The target was the acyl carrier protein from Sorangiineae bacterium MSr11954.

Target sequence: MASENDILSVVREIVRGTLKGDMLEDDADIFDAGATSLTVVDLQLQLEERLNRRAPTHRLMASPSIQGWATIYSSAQAGPAT

Starting binder, a 90-residue minibinder: MIEELRKAFEEFLENATDETEENAKKELKKVIADLRVPLHLKKVQGRKIELLREVIEMNLNFSKSSPYYKFSKDLMEEILKKLEEIKAAQ

Folding the sequences together gives this model.
Amino acid sequence: MASENDILSVVREIVRGTLKGDMLEDDADIFDAGATSLTVVDLQLQLEERLNRRAPTHRLMASPSIQGWATIYSSAQAGPAT
Amino acid sequence: MIEELRKAFEEFLENATDETEENAKKELKKVIADLRVPLHLKKVQGRKIELLREVIEMNLNFSKSSPYYKFSKDLMEEILKKLEEIKAAQ
């Protein structure tokens, strides 16, 4: 089972890697850092695979930071629903 | 059908209202349905297509009330290019 700190590390890795923002702070807005709606789709696909869980898109777009997404994914139910 | 979606997006860019948002969503759903025609590819691309629809629709909605989620001409072009790429890969 992934801990919240493990989930935070995964979210940070994927977001920073995708945006090429190695210095992006955990509370920084990813759209201010260059993300677009298409970036969100790419990030969700990667995170779903890595974390084995899905998060509601509307929550992710309402809290668009590494920390905000980590919190959301930490509360998400593990296990794929397809 | 992607040509009609482009027109709907351009109308939304020019005047972002509930009416132009709903028309853009309508045309987007038509394109999404067409992309799902090859049922044997459903699982491979179905999640990506579903997420594209959700995120684009939310962007259209948020753009009317927040400059934060700006729907721009550049974003429109990238979206249309992505949809064409998915269609071509089928």

All structures and mutation effects described here came from computer prediction, and none was measured.

## Candidate 1

Mutating Lys48 to Arg and Leu51 to Asn, both in the binder's third helix, ranked worse than the starting baseline. Arg48 lay against target Leu45, as the lysine had. Leu51 had covered target Val41, Gln44 and Leu45, whereas Asn51 hydrogen-bonded to Gln44 and let go of Leu45. Binder Glu54 also lost its hydrogen bond to target Thr57. A small polar amide was probably a poor cover for this largely hydrophobic patch.

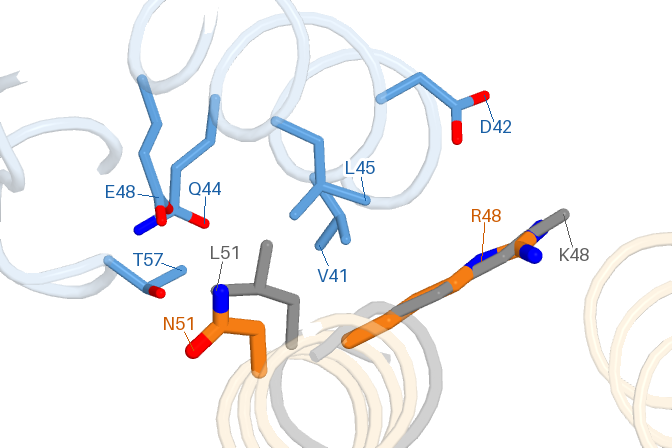
Leu51 to Asn and Lys48 to Arg near target Val41, Gln44 and Leu45, with old side chains gray, new ones orange and target residues blue. Only one of the repeated predictions is pictured each time, with dashes for its possible hydrogen bonds; the discussion ignores those that don't recur across predictions.

## Candidate 2

With Met58 to Glu in helix 3 and Leu75 to His in helix 4, the ranking was about level, and the baseline stayed. Glu58 kept the methionine's contacts with target His58 and Met61 but lost Thr57. Position 75 only grazed the target either way. Binder Glu78 and Lys82 replaced Ile79 against target Leu38, and Phe62 reached target Ala62, so gains may have offset losses.

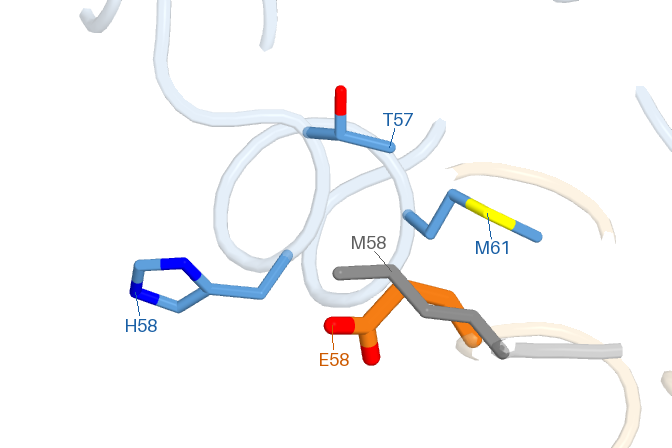
Met58 to Glu beside target Thr57, His58 and Met61.

## Candidate 3

The pairing of Leu51 to Phe and Tyr69 to Ile ranked lower. Phe51 touched the same target residues as the leucine. In the binder's loop, Tyr69 had rested on target Phe31 and Met61 and hydrogen-bonded to the Met61 backbone. Ile69, which had no hydroxyl to offer, kept only the packing against Met61. Either that loss or the bulkier ring at 51 could have been responsible.

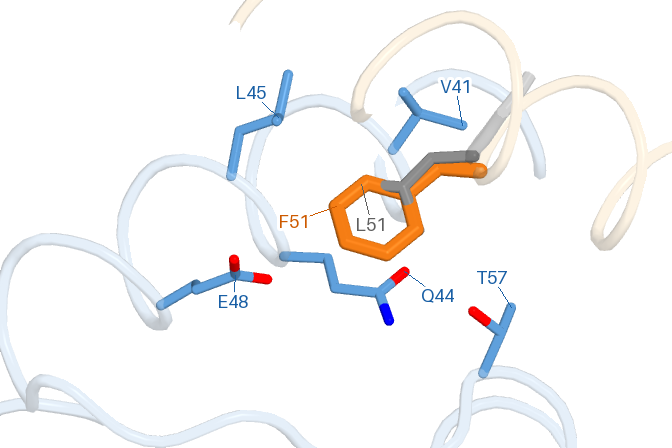
Leu51 to Phe among target Val41, Gln44 and Leu45.

## Candidate 4

Leu52 to Ile together with Asn59 to Met, both in helix 3, ranked far worse. The model could not place this binder reliably, so its new contacts were unknown. In the baseline, Leu52 had touched target Val41, and Asn59 had hydrogen-bonded to target Ser37. Methionine could not be expected to replace that bond, making it the likelier suspect.

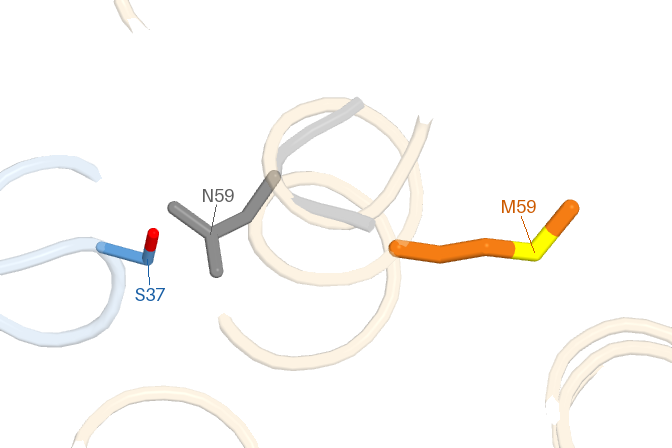
Asn59 to Met near target Ser37, with the variant laid onto the earlier design's pose.

## Candidate 5

Changing Lys48 to Ala and Leu52 to Ala gave a lower ranking. Ala48 met target Val41 instead of Leu45, and Ala52 made no consistent contact. The binder shifted, bringing its His40 and Val44 onto the target while pulling its Leu51 off target Gln44 and Leu45. The longer side chains had probably helped hold helix 3 in register.

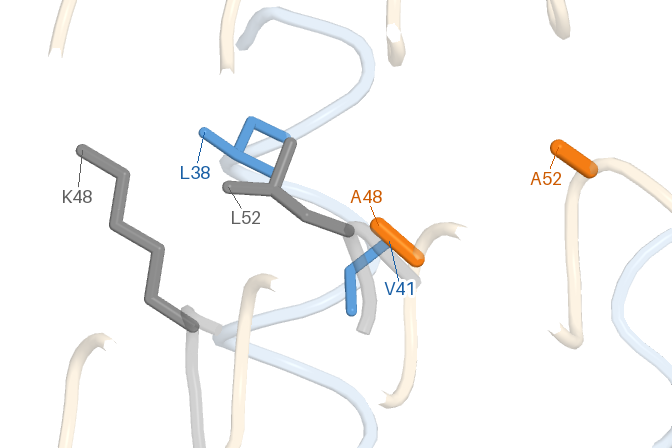
Lys48 to Ala and Leu52 to Ala near target Leu38 and Val41, with the old binder laid onto the new pose.

## Candidate 6

A candidate carrying Arg47 to Ser and Met58 to His ranked far lower, and no dependable binding pose emerged. In helix 3, Arg47 had formed a salt bridge with target Glu48 and lain against Leu45 and the like-charged Arg54. Serine had neither the charge nor the reach for that role. Histidine also put a rigid polar ring where Met58 had met target Thr57, His58 and Met61, so both mutations may have contributed.

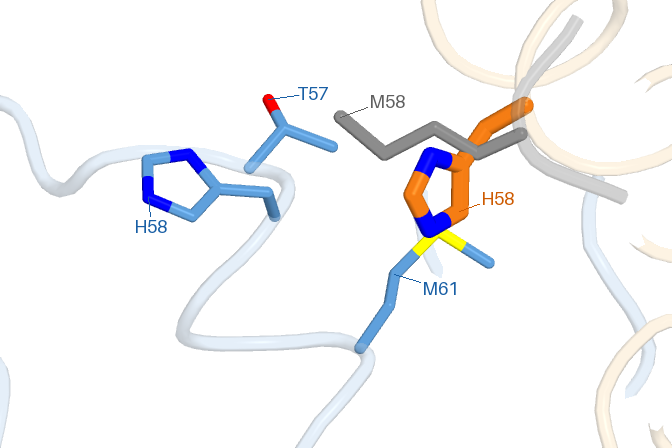
Met58 to His with target Thr57, His58 and Met61.

## Candidate 7

Arg47 to Lys plus Leu51 to Phe ranked worse. Lys47 preserved the salt bridge to target Glu48 but no longer packed against Leu45 or Arg54. Phe51 added target Arg54 to the leucine's contacts, while binder Tyr69 left target Phe31. Keeping the charge and gaining a few contacts elsewhere was not enough, perhaps because side-chain shape also mattered here.

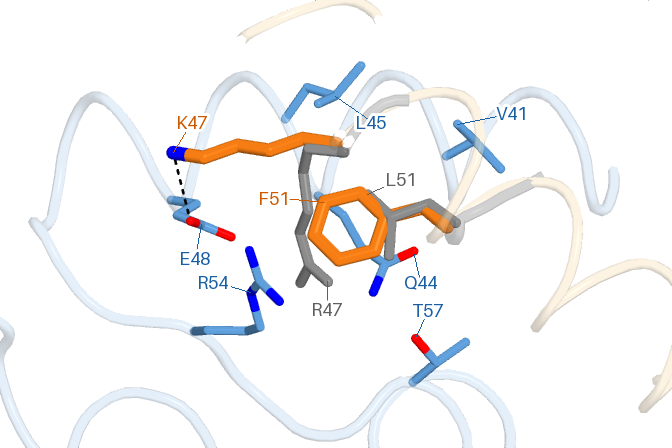
Leu51 to Phe and Arg47 to Lys around target Leu45, Glu48 and Arg54.

## Candidate 8

The ranking also fell with Leu51 to Phe and Phe62 to Tyr. Phe51 retained target Val41, Gln44 and Leu45, but Tyr62, in helix 3, lost the phenylalanine's faint touch on target Met61. Binder Tyr69 again came away from target Phe31. Phe51 had now ranked lower with three different partners, suggesting that leucine fitted better even though their contacts looked alike.

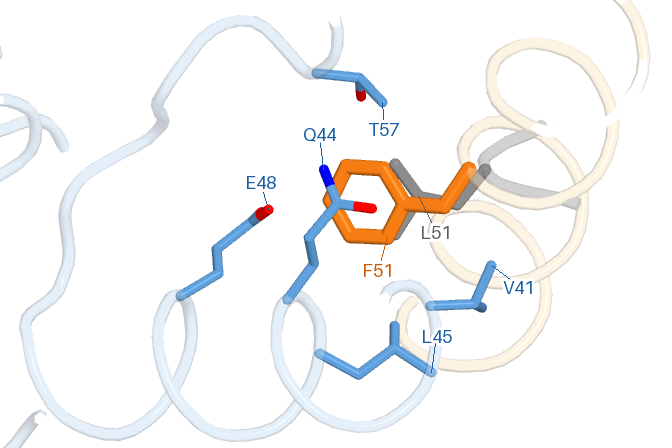
Leu51 to Phe facing target Val41, Gln44 and Leu45.

## Candidate 9

Leu52 to Ile with Ile79 to Val ranked better, and both mutations entered the baseline. Ile52 still met target Val41, and Val79, in helix 4, still met target Leu38. Binder Leu75 settled onto target Ser37, while Tyr69 lost target Phe31. These contacts did little to explain the gain, though a subtly better hydrophobic fit was possible. Since Ile52 was tolerated here, Met59 looked more likely to have been the trouble in candidate 4.

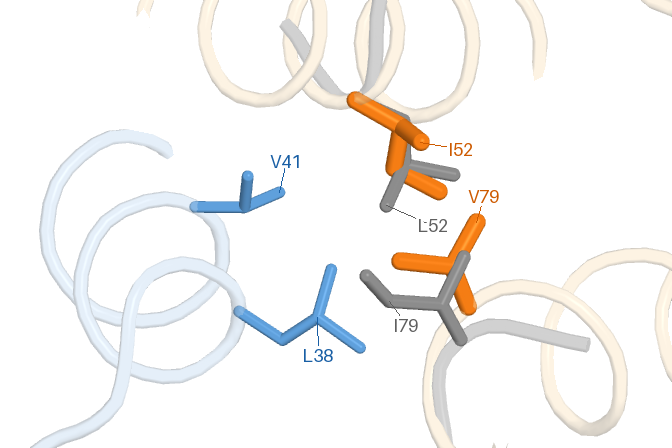
Leu52 to Ile and Ile79 to Val against target Leu38 and Val41.

## Candidate 10

Reverting Ile52 to Leu while changing Tyr69 to Val ranked below the new baseline. Ile52 had sat against target Val41, but Leu52 only brushed Val41 and Leu38. Val69 kept target Met61 and added Phe31. That extra loop contact did not rescue the candidate, and looser packing at 52 was one plausible cause.

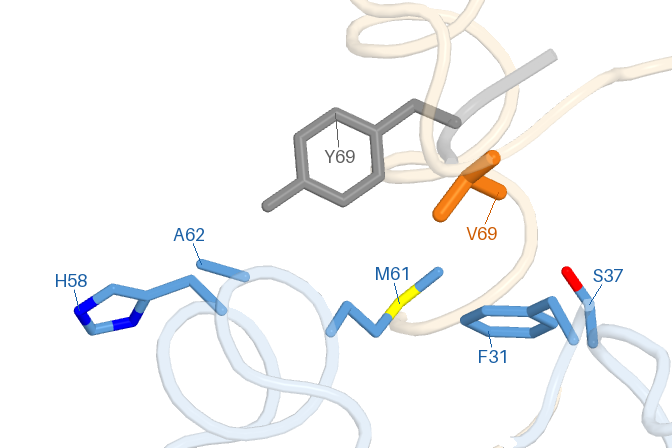
Tyr69 to Val near target Phe31, Met61 and Ala62.

## Candidate 11

Ile52 to Phe combined with Glu78 to Asp ranked much worse. Phe52 touched target Leu38 in place of Val41, while Asp78, in helix 4, stayed on Leu38 as the glutamate had. Binder Arg47 lost target Leu45, Leu51 lost target Val41, and Val79 lost target Leu38. The pattern suggested that the large ring had disturbed its neighbours' packing.

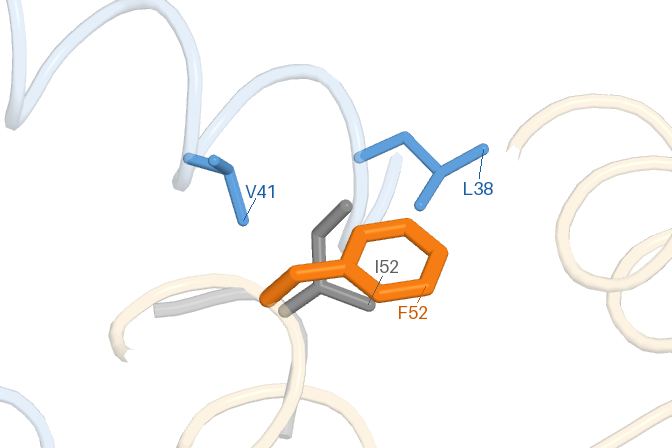
Ile52 to Phe beside target Leu38 and Val41.

## Candidate 12

Lys48 to Arg alongside Met58 to Leu ranked higher, and the pair was carried into the baseline. Arg48 kept target Leu45 and added a salt bridge to target Asp42. Leu58 held the methionine's contacts with target Thr57, His58 and Met61, and binder Lys82 reached target Leu38. The new charge pair and a less flexible hydrophobic side chain could each have helped. Arg48 had made no such bridge in candidate 1, so its role seemed to depend on its surroundings.

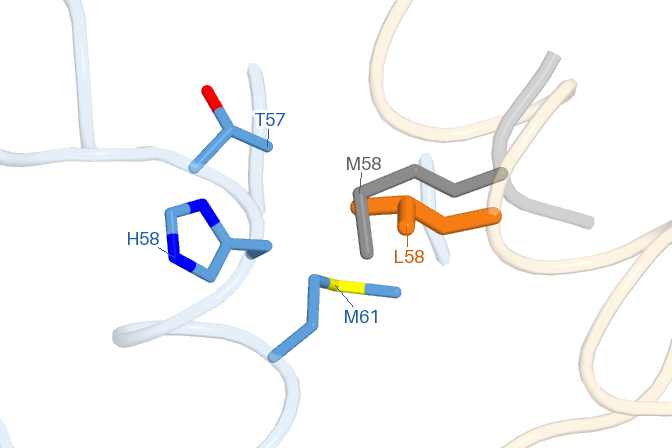
Met58 to Leu against target Thr57, His58 and Met61.

## Candidate 13

With Phe62 to Ala and Met76 to Arg, the binder ranked far lower. Neither position held a lasting target contact before or after, and the loss of packing between binder Glu54 and target Thr57 hardly explained so large a drop. These hydrophobic residues in helices 3 and 4 may have supported the binder's own fold.

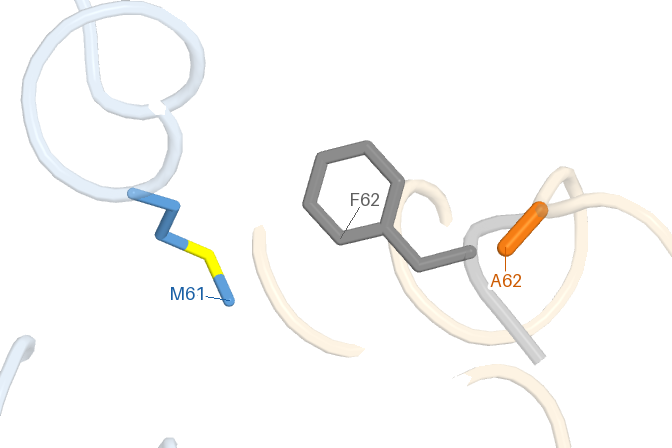
Phe62 to Ala near target Met61.

## Candidate 14

Introducing Val55 to Tyr and Leu75 to Tyr ranked far worse. In helix 3, Val55 had nestled against target Ser37, Val41 and Met61. Tyr55 left Ser37, spread onto Val40 and Thr57, and hydrogen-bonded to Gln44. Tyr75 gained a hydrogen bond to target Ser37, but binder Asn59 lost its own, and Leu58 came off target Met61. The rings probably made their new contacts at the expense of the existing fit.

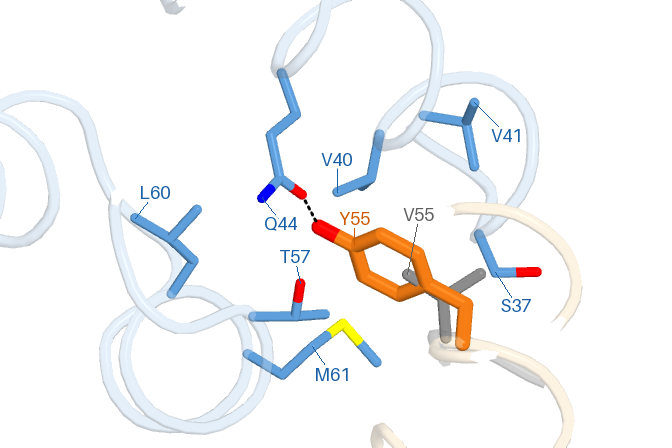
Val55 to Tyr among target Ser37, Val40, Val41, Gln44, Thr57 and Met61.

## Candidate 15

Ile52 to Leu with Tyr69 to Gln ranked lower. In this baseline Ile52 spanned target Leu38 and Val41, whereas Leu52 reached only Val41. Binder Val79 lost target Leu38 as well. Gln69 touched target Phe31 just as the tyrosine had, so the visible damage lay around Leu38.

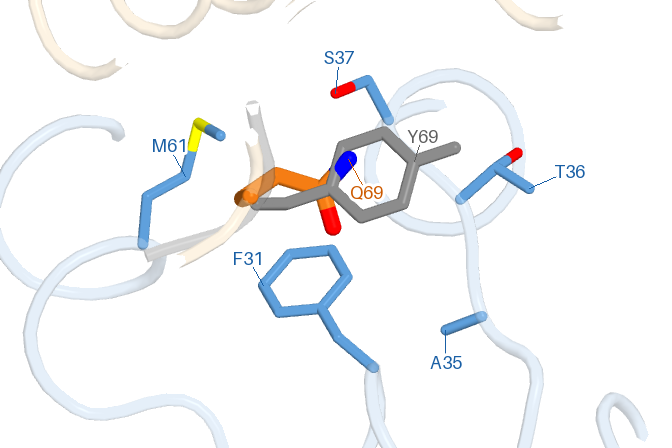
Tyr69 to Gln near target Phe31 and Met61.

## Candidate 16

Val44 to Met and Leu51 to Lys, both in helix 3, ranked much lower and left the binder without a trustworthy pose. Val44 had only skimmed target Leu45, while Leu51 had covered target Val41, Gln44 and Leu45. Putting a charge on that patch was the likelier problem, in line with the result for polar Asn51.

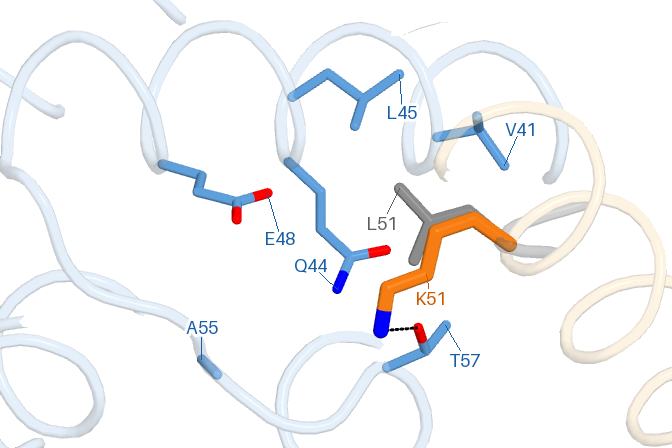
Leu51 to Lys with target Val41, Gln44 and Leu45.

## Candidate 17

The combination of Ile52 to Leu and Leu75 to Met ranked far worse. Leu52 again kept target Val41 without Leu38. Met75 extended from target Ser37 to Thr36, while binder Glu78 lost its hydrogen bond to target Thr36 and Lys82 left target Leu38. The longer methionine may have intruded on Glu78. Every return to Leu52 had ranked lower, although each came with a second mutation.

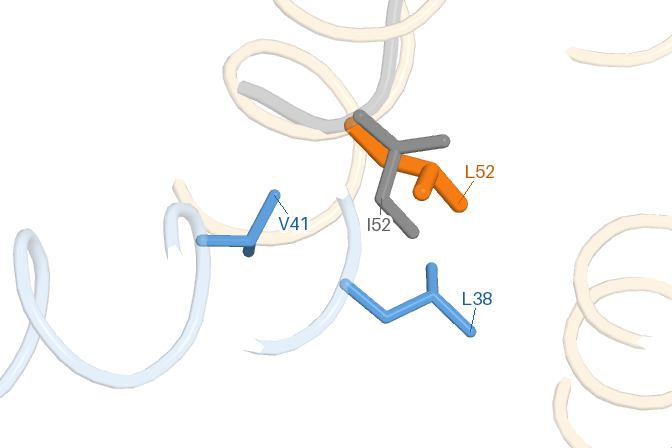
Ile52 to Leu next to target Leu38 and Val41.

## Candidate 18

Val55 to Tyr, paired with Tyr68 to Leu, ranked worse. Tyr55 once more traded target Ser37 for a wider footprint and a hydrogen bond to Gln44. In the loop, Leu68 lost the tyrosine's contact with target Ala62. The drop was milder than in candidate 14, hinting that Tyr75 had added to the damage there, and both results were consistent with a preference for compact valine at 55.

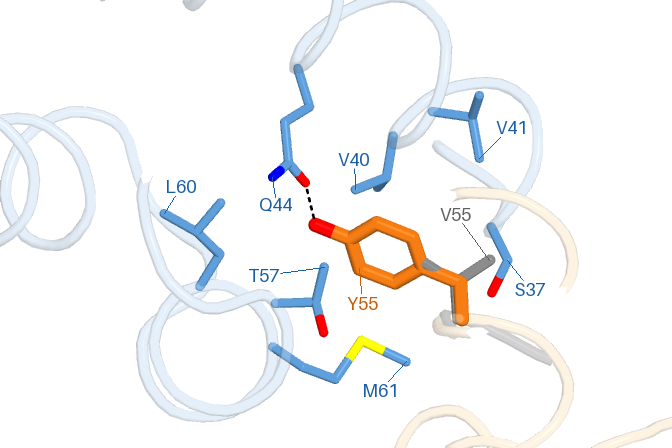
Val55 to Tyr surrounded by target Ser37, Val40, Val41, Gln44, Thr57 and Met61.

## Candidate 19

Glu78 to Tyr and Val79 to Met, neighbours in helix 4, ranked far lower. Tyr78 stayed on target Leu38 but gave up the glutamate's packing and hydrogen bond with Thr36. Met79 and binder Lys82 both lost target Leu38, although Leu75 picked it up. The larger side chains seemed to suit this part of the target poorly.

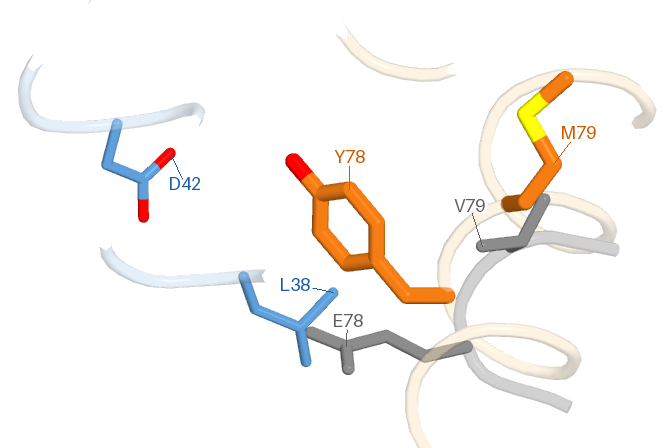
Glu78 to Tyr and Val79 to Met near target Leu38 and Asp42, with the old binder laid onto the new pose.

## What the predictions favored

Candidate 12 was the best design, carrying Lys48 to Arg, Leu52 to Ile, Met58 to Leu and Ile79 to Val. It ranked far better than the start, and its interface was predicted with confidence.

Final sequence: MIEELRKAFEEFLENATDETEENAKKELKKVIADLRVPLHLKKVQGRRIELIREVIELNLNFSKSSPYYKFSKDLMEEVLKKLEEIKAAQ

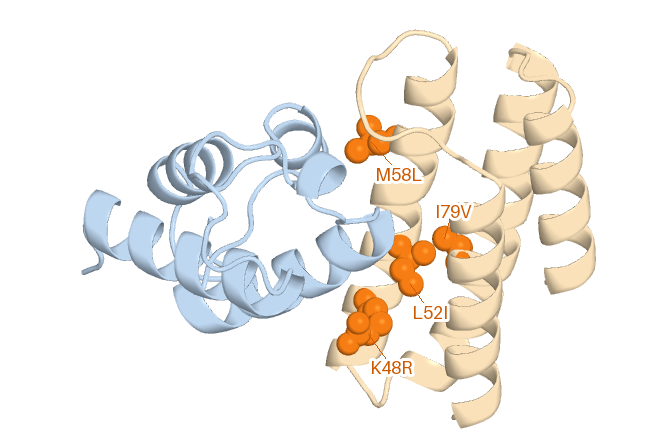
The whole final complex, with the target pale blue, the binder pale orange and side chains that differ from the start as orange spheres.

Because mutations came in pairs, the preferences at single positions remained inferences. The predictions favored modestly sized aliphatic side chains at the centre of the interface. Binder Leu51, Ile52 and Val55 surrounded target Val41, binder Ile52 and Val79 met target Leu38, and binder Leu58 lay on target Thr57, His58 and Met61, a site that also tolerated glutamate in one candidate.

Around that centre, they favored long, positively charged side chains at binder 47 and 48, where arginines paired with target Glu48 and Asp42 while packing against Leu45. Binder Asn59, Glu78 and Glu54 supplied hydrogen bonds to the hydroxyl-bearing target residues Ser37, Thr36 and Thr57, respectively. Binder Leu75 rested on target Ser37, and the loop's Tyr68 and Tyr69 covered target Ala62 and Phe31.

The changes to avoid, as far as the predictions showed, were aromatic rings at binder 51, 52 or 55, polar or charged residues at 51, trimming 48 and 52 to alanine, and extra bulk at 78 and 79. Replacing Phe62 and Met76 together was also disfavored, despite their lack of steady target contacts. A close fit that preserved the surrounding polar contacts generally fared better than a larger side chain that touched more of the target.